# Editing an antibody Fv against a *Fibrobacter* protein

The target was a pyridoxamine 5'-phosphate oxidase family protein from *Fibrobacter* sp., or possibly one domain of it, and the binder was an antibody Fv.

Target sequence: MTRHQVFALIEEMIDETSAAVLVTVDKEKLPHVRWVTPGCIGERQGAIFMVSGSQSAKVEQIRANPSAEMLFQTKTLDKILHVSGRINLLFNPSIRAETLECIGRNLHVFWKITPPESELVVLEFIISGAMLYVPQSGLRETVKFEAES

Starting design: VH: DVQLQESGPSLVKPSQTLSLTCSVTGDKKRRFLISWIRKFPGNRLEYMGFVMFDGQAYYNPSLKSRISITRDTSKNQYYLDLNSVTTEDTATYYCANFVGNYWGQGTLVTVSA VL: DIVLTQSPATLSVTPGNSVSLSCRASQSVEQYLHWYQQKSHESPRLLIKYASQLHSGIPSRFSGSGSGTDFTLSINSVETEDFGMYFCQQRLNGVHTFGGGTKLEIK

Predicted complex (target, then binder):
């Protein structure tokens, strides 16, 4: 399984479910988990993009420890993708606007109740490795990514 | 099918306000950030600004005293107002989404007495 | 403001040959540099995103490279439909800027 194949699978899973699980670790080394609305900008290889409130618990946790994991799955659970990596917090207004334009169709409820754009930060999740699990066959395929930016 | 279309006058007199509308049609589920760009005679492009979802606009500093970019989300329309125009504002005006993969066809605006 | 300087202003090439177009930024734009093609009487067309990422539907003979202040657009085996203007654009800040353009013309 190649880096390109991992991203193609992530895009397929996002198209199907519009959500993923994000795990962060706080300053006391305790794990936290929640649903997020991810997306690829399509043009930025090696990264998954999300938005969050700049004062949210997950952003505080990422500031303290940028290591994170994400879980993607199909609706029927016939494929499950676990990814590990690190999150950069991006405050650049142009990247924020581009991210919102990219994922905005999956955030329709978000537009009704979300704080002003200036209170948002971009989470750039840089994938360092992935594991595909196919429960029906028991297949587990692991790949580790080379550093790239 | 996403389409962007500029509309407005093709001739404006000096000292008047140039007003253009960008209409976005096609995929109603997509939310676009609309930018205004103009092309001068001689093939120079100038980014004029864009407007965010909350209505906050970002302008080219060279235009900041004269420009206003606004939106009407119920009509999916975006507006450019450029005050106090001169003949140097003669250009083809485009709207485009922020990513830059959808562009209107452009509208030539001539500023002449 | 970030100034983008494109060179050469005009580049003459025989179809089938390869060319490279330069864009230099007055300060680092990291990888937030994009390339557009504009043919006569057409709207700009996005070619390359983030310095090196080929936009969907763009032929593979186009490629981009660079980061920071120096960027290159390469066209391998130029075709007759490739003639026109080429612009770089930085998107590091909320107010984007374009380079002055390079005209690619038939030799």
């Amino acid at each position: 399984m190649t880096r390109h194949q991992v991203f193609a699978l992530i895009e397929e899973m996002i198209d199907e479910t519009s959500a993923a699980v994000l795990v962060t670790v706080d300053k006391e080394k305790l794990p936290h988990v929640r649903w997020v609305t991810p997306g690829c900008i399509g043009e930025r290889q090696g990264a998954i993009f999300m938005v969050s409130g700049s004062q949210s618990a997950k952003v505080e946790q990422i500031r303290a420890n940028p290591s994170a994991e994400m879980l993607f799955q199909t609706k029927t659970l016939d494929k499950i993708l676990h990814v590990s990596g690190r999150i950069n917090l991006l405050f650049n207004p142009s990247i924020r606007a581009e991210t919102l334009e990219c994922i905005g169709r999956n955030l329709h409820v978000f537009w009704k109740i979300t704080p002003p754009e200036s209170e948002l930060v971009v989470l750039e999740f840089i994938i360092s490795g992935a594991m595909l699990y196919v429960p029906q066959s028991g297949l587990r395929e692991t790949v580790k990514f080379e550093a790239e930016s | 099918d996403v389409q962007l279309q500029e509309s407005g006058p093709s001739l404006v007199k000096p000292s008047q306000t140039l007003s253009l509308t960008c209409s976005v049609t096609g995929d109603k589920k997509r939310r676009f950030l609309i930018s205004w760009i103009r092309k001068f005679p001689g093939n120079r492009l100038e980014y004029m600004g864009f407007v965010m979802f909350d209505g906050q606009a970002y302008y080219n500093p060279s235009l900041k005293s004269r420009i206003s970019i606004t939106r009407d989300t119920s009509k999916n329309q975006y507006y450019l107002d450029l005050n106090s125009v001169t003949t140097e504002d003669t250009a083809t005006y485009y709207c485009a989404n922020f990513v830059g993969n959808y562009w209107g066809q452009g509208t030539l605006v001539t500023v002449s007495a | 403001d970030i100034v983008l300087t494109q060179s050469p202003a005009t580049l003459s090439v025989t179809p089938g040959n390869s060319v490279s177009l330069s864009c230099r930024a007055s300060q680092s734009v990291e990888q937030y540099l994009h390339w557009y093609q504009q043919k006569s009487h057409e709207s700009p067309r996005l070619l390359i995103k983030y310095a090196s990422q080929l936009h969907s539907g763009i032929p593979s003979r186009f490629s981009g490279s660079g980061s920071g202040t120096d960027f290159t657009l390469s066209i391998n085996s130029v075709e007759t439909e490739d003639f026109g203007m080429y612009f770089c654009q930085q998107r590091l800040n909320g107010v984007h800027t374009f380079g002055g353009g390079t005209k690619l013309e038939i030799k």

The site was largely helical, centered on target residues N92 to W111 and flanked by R44, Q45 and E117. Numbering is sequential along each chain, with binder residues marked VH or VL. All structures and binding effects were computed, not measured. Each trial was compared with the template, the best design up to that point.

## 1. VH F98Y and VL Y32N

In the starting design, VH F98 lay against target S94, A97 and E98, with a backbone hydrogen bond to E101, while VL Y32 rested on R44 and I95. Under these edits, predicted binding was worse. The complex could not be modeled reliably, so neither edit could be singled out.

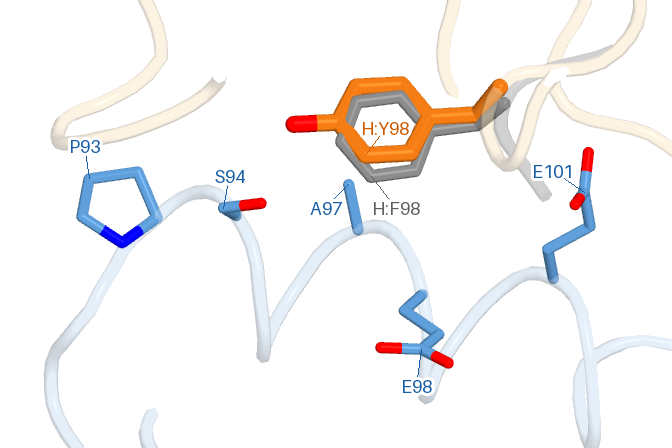
VH F98Y near target S94, A97, E98 and E101, with the old side chain gray, the new one orange and target residues blue. These views use one predicted model apiece and draw its polar contacts as dashes; a bond that most other predictions lack is treated as absent in the text.

## 2. VH Y58S and VL N93P

VH Y58 grazed target R96, and VL N93 made a backbone hydrogen bond to S94. The pair was predicted to weaken binding and gave no dependable structure. Proline lacks an amide hydrogen and restricts the backbone, so it may have disturbed the loop facing S94.

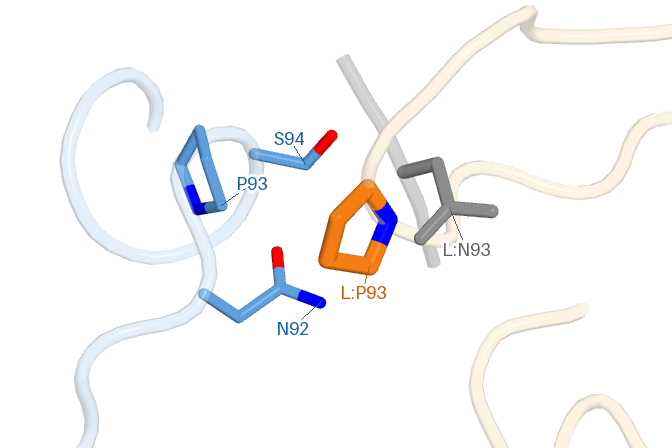
VL N93P, laid onto the template's pose, near target N92, P93 and S94.

## 3. VH M52Y/F98Y

VH M52 contacted target A97 and E117, and VH F98 sat on the helix around A97. Predicted affinity was compromised, and the binding mode was uncertain. F98Y had now appeared in two unfavorable variants, but never alone.

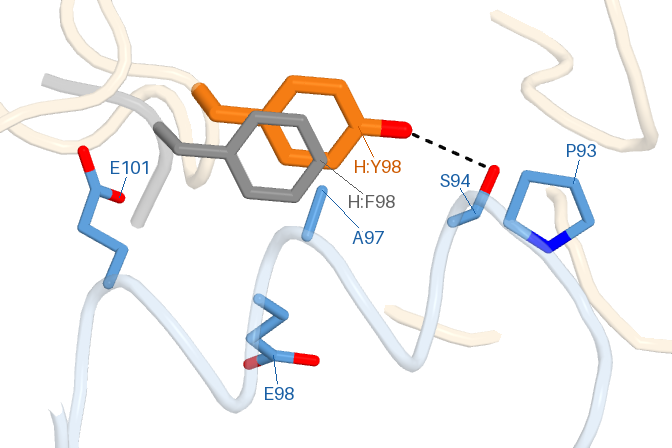
VH F98Y near target S94, A97, E98 and E101.

## 4. VH N101D and VL Q53N

VH N101 had no consistent target contact, whereas VL Q53 lay against target E43 and hydrogen-bonded to the backbone of E43 and R44. When modeled, these edits appeared to enhance binding, and the variant became the template. VH D101 stayed clear of the target, the shorter VL N53 kept only the E43 interactions, and VH Y58 gained a hydrogen bond to E117. That distant bond suggested a small repositioning, but the contacts did not clearly explain the gain.

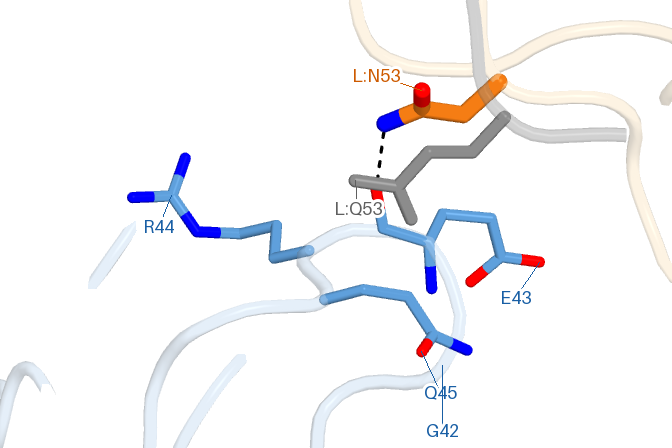
VL Q53N near target E43, R44 and Q45.

## 5. VH F98T and VL G94E

The ring of VH F98 covered target S94, A97 and E98, while VL G94 only brushed P93 and S94. Under these edits, predicted binding was essentially unaffected, and the template stood. Both new side chains made only marginal contact. The bonds from VH V99 to E101 and VH Y58 to E117 disappeared, but VH F53 and D54 formed backbone hydrogen bonds to E117. These may have compensated, leaving the ring dispensable in this combination.

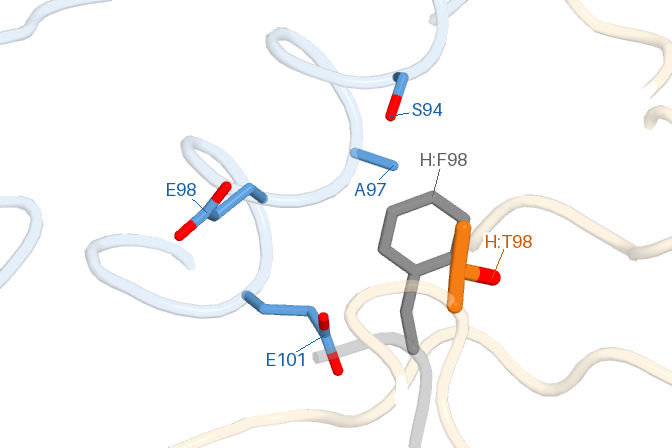
VH F98T near target S94, A97, E98 and E101.

## 6. VH R31K/D54Y and VL Y50K/L54I

VL Y50 lay against target R44, I95 and E98 and hydrogen-bonded to E98. The other contacts were faint: VH R31 near G104, VH D54 near E117 and VL L54 near E43. The set was predicted to weaken binding. VH K31 reached G104 and VH Y54 reached W111 and L120, but VH M52 and Y58 lost E117. VL K50 formed a salt bridge with E98 while approaching the like-charged R44, and this repulsion, with the loss of aromatic packing, may have outweighed the gains.

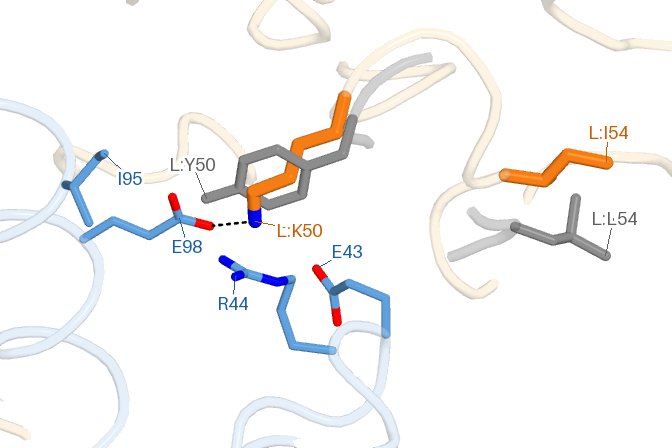
VL Y50K/L54I near target E43, R44, I95 and E98.

## 7. VL Y32F/Y50F/S56D/N93Q

VL Y32 rested on target I95, VL Y50 hydrogen-bonded to E98, VL S56 skimmed E43, and the VL N93 backbone bonded to S94. Predicted affinity was reduced. VL F32 still met I95, but VL F50 touched only E98 and had no hydroxyl to bond with it. VL D56 and Q93 made no lasting contact, and VL K49 lost its salt bridge to E43. These lost polar interactions probably contributed together.

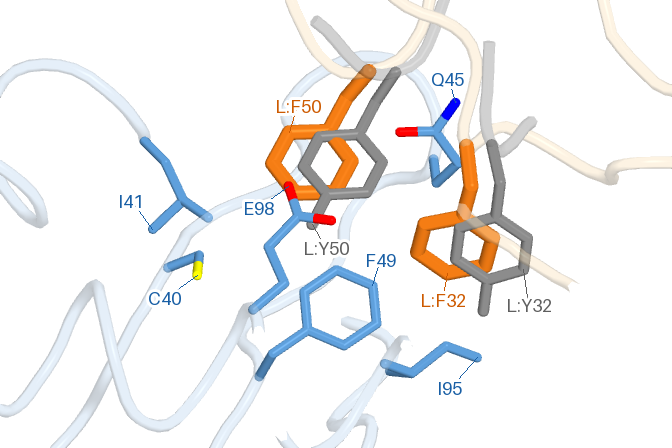
VL Y32F/Y50F, with the earlier binder laid onto the new pose, near target Q45, I95 and E98.

## 8. VH M52K/F98Q

VH M52 lay against target E117, and VH F98 against S94, A97 and E98. In the model, this pair appeared to impair binding. No trustworthy pose emerged, so whether lysine could pair with E117 remained unknown.

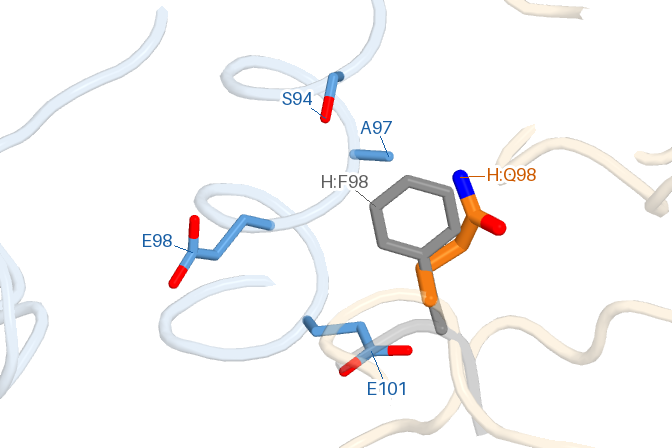
VH F98Q near target S94, A97, E98 and E101.

## 9. VH L33V/F50G

VH L33 and F50 both contacted target A97, and L33 also met E101 through packing and a backbone hydrogen bond. Under these edits, predicted binding was far worse, and the Fv could not be placed with confidence. Shrinking both side chains plausibly hollowed out the surface that received the small A97.

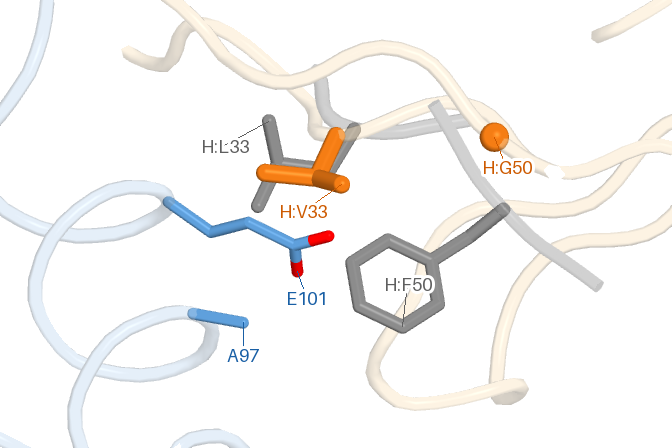
VH L33V/F50G near target A97 and E101.

## 10. VL G94L/V95I

VL G94 lay at the fringe of target P93 and S94, and VL V95 made no regular contact. The pair was predicted to improve binding greatly and was carried forward. VL L94 packed against P93, VL I95 remained off the target, and VL Y32 gained contact with N92. Leucine suits the nonpolar proline ring, which glutamate had hardly reached in trial 5. It was the likelier contributor, although it was not tested alone.

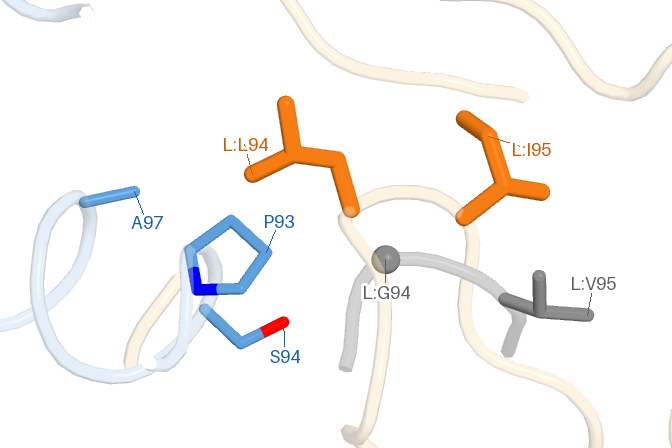
VL G94L/V95I near target P93, S94 and A97.

## 11. VH F32Y/L33G/F98L and VL Y32D

VH F32, L33 and F98 all engaged target E101, the latter two also covering A97, and VL Y32 touched N92. Predicted affinity was severely compromised, with no reliable pose. Glycine at VH 33 may again have left A97 uncovered, but the simultaneous edits prevented attribution.

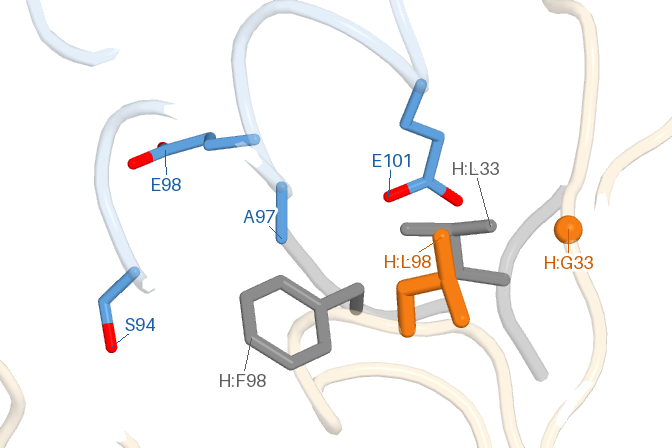
VH L33G/F98L near target S94, A97, E98 and E101.

## 12. VH L33H/F53V and VL Y50R/R91L

VH L33 contacted target A97 and E101, and VH F53 contacted L100 and W111. VL Y50 met I95 and E98, while the VL R91 backbone bonded to N92 and S94. As modeled, the set appeared to impair binding strongly. VH H33 added a hydrogen bond to the A97 backbone and VL L91 kept its backbone bonds. However, VH V53 lost L100, VL R50 lost E98 and approached R44, and VH N97 and F98 loosened their hold on E101. Repulsion and a weaker grip on the helix were plausible causes.

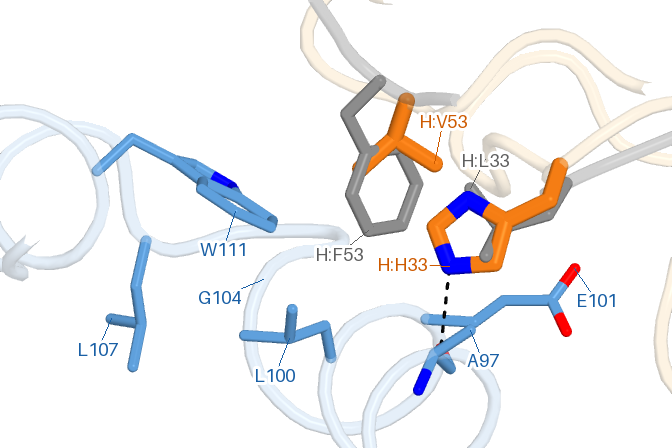
VH L33H/F53V near target A97, L100, E101 and W111.

## 13. VH K29R/L33F/M52R/V99S

VH K29 grazed target R105, VH L33 covered A97 and E101, and VH M52 touched E117. VH V99 lay against E98, with a backbone hydrogen bond to E101. Under these edits, predicted binding was better, and the variant became the template. VH R29 remained peripheral, but VH F33 extended to L100, which VH F53 relinquished. VH R52 formed a salt bridge with E117, and VH S99 added a side-chain hydrogen bond to E101. Broader packing and better partners for the glutamates probably shared the credit.

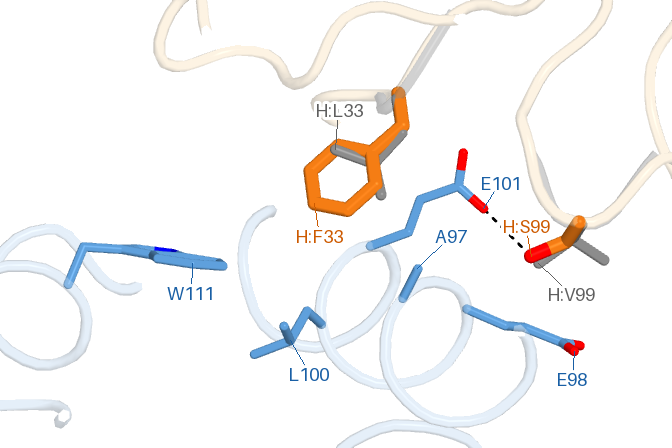
VH L33F/V99S near target A97, E98, L100 and E101.

## 14. VH F33V/R52G

VH F33 spanned target A97, L100 and E101, and VH R52 paired with E117. These edits were predicted to weaken binding greatly. VH V33 retained only E101, VH G52 scarcely reached E117, and VH F53 shifted from W111 to L100. A new salt bridge from VH R29 to D15 apparently could not offset the lost packing and the lost pairing with E117.

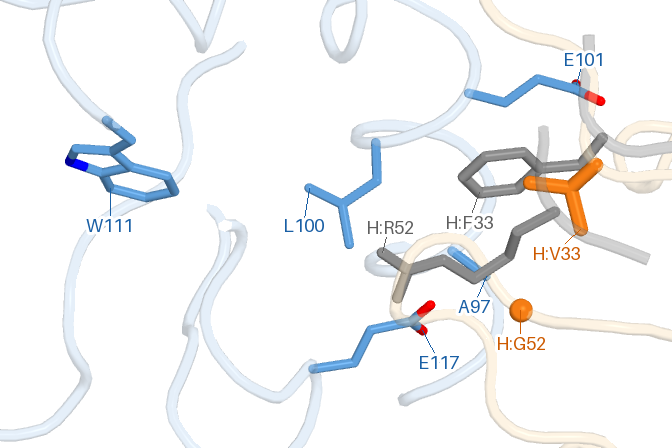
VH F33V/R52G near target A97, L100, E101 and E117.

## 15. VH F33Y/S99V

VH F33 covered target A97, L100 and E101, while the VH S99 hydroxyl bonded to E101. Predicted affinity was diminished. Both positions kept their backbone bonds to E101, but VH Y33 packed only against A97, VH V99 could not supply the side-chain bond, and VH F53 lost G104. The results suggested that a hydroxyl suited VH 99 better than VH 33, although the two effects were not separated.

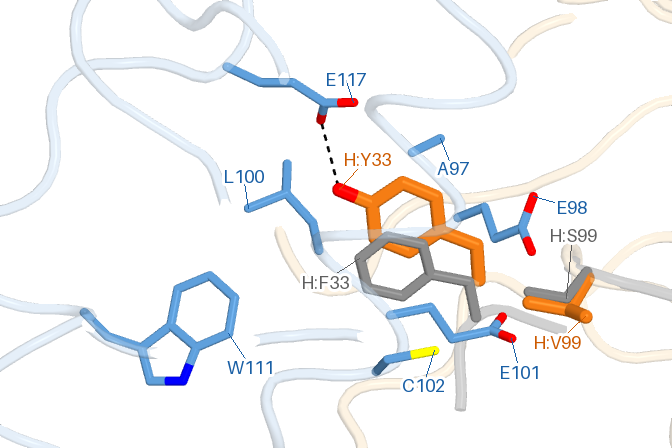
VH F33Y/S99V near target A97, E98, L100 and E101.

## The best design and the preferences of the site

The best design came from trial 13 and carried VH K29R/L33F/M52R/V99S/N101D and VL Q53N/G94L/V95I. Its interface was modeled with confidence, and its predicted binding far exceeded that of the starting design.

Final design: VH: DVQLQESGPSLVKPSQTLSLTCSVTGDKRRRFFISWIRKFPGNRLEYMGFVRFDGQAYYNPSLKSRISITRDTSKNQYYLDLNSVTTEDTATYYCANFSGDYWGQGTLVTVSA VL: DIVLTQSPATLSVTPGNSVSLSCRASQSVEQYLHWYQQKSHESPRLLIKYASNLHSGIPSRFSGSGSGTDFTLSINSVETEDFGMYFCQQRLNLIHTFGGGTKLEIK

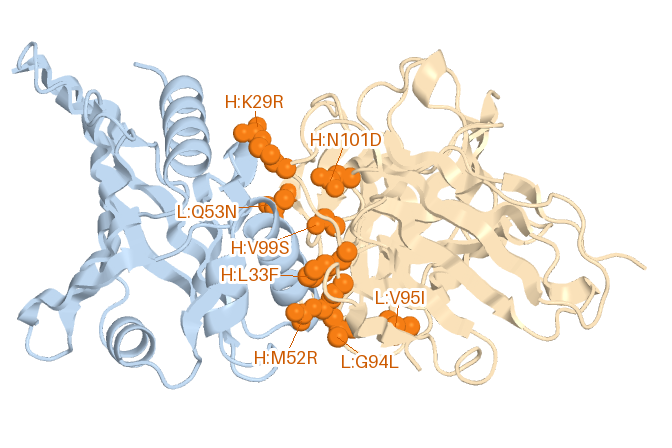
The whole final complex, with the target pale blue, the binder pale orange and side chains that differ from the start as orange spheres.

Because edits always came in groups, the preferences at single positions remain inferences. The predictions favored nonpolar cover along the target helix: leucine at VL 94 against P93, phenylalanine at VH 33 across A97 and L100, and phenylalanine at VH 53 against W111. VH F98 also lay on this helix, although threonine was tolerated in one combination.

They also favored a polar partner for each central glutamate. Target E101 was held by VH N97, the hydroxyl of VH S99 and the backbone of VH 33, 98 and 99. E98 was met by VL Y50 and K49, and E117 by arginine at VH 52. The backbone of VL 91 to 93, together with VL H96, anchored target N92 and S94.

The predictions disfavored variants with small or polar residues at VH 33, proline at VL 93, or any tested replacement for VL Y50, whether it removed the hydroxyl that bonded to E98 or brought a positive charge close to target R44.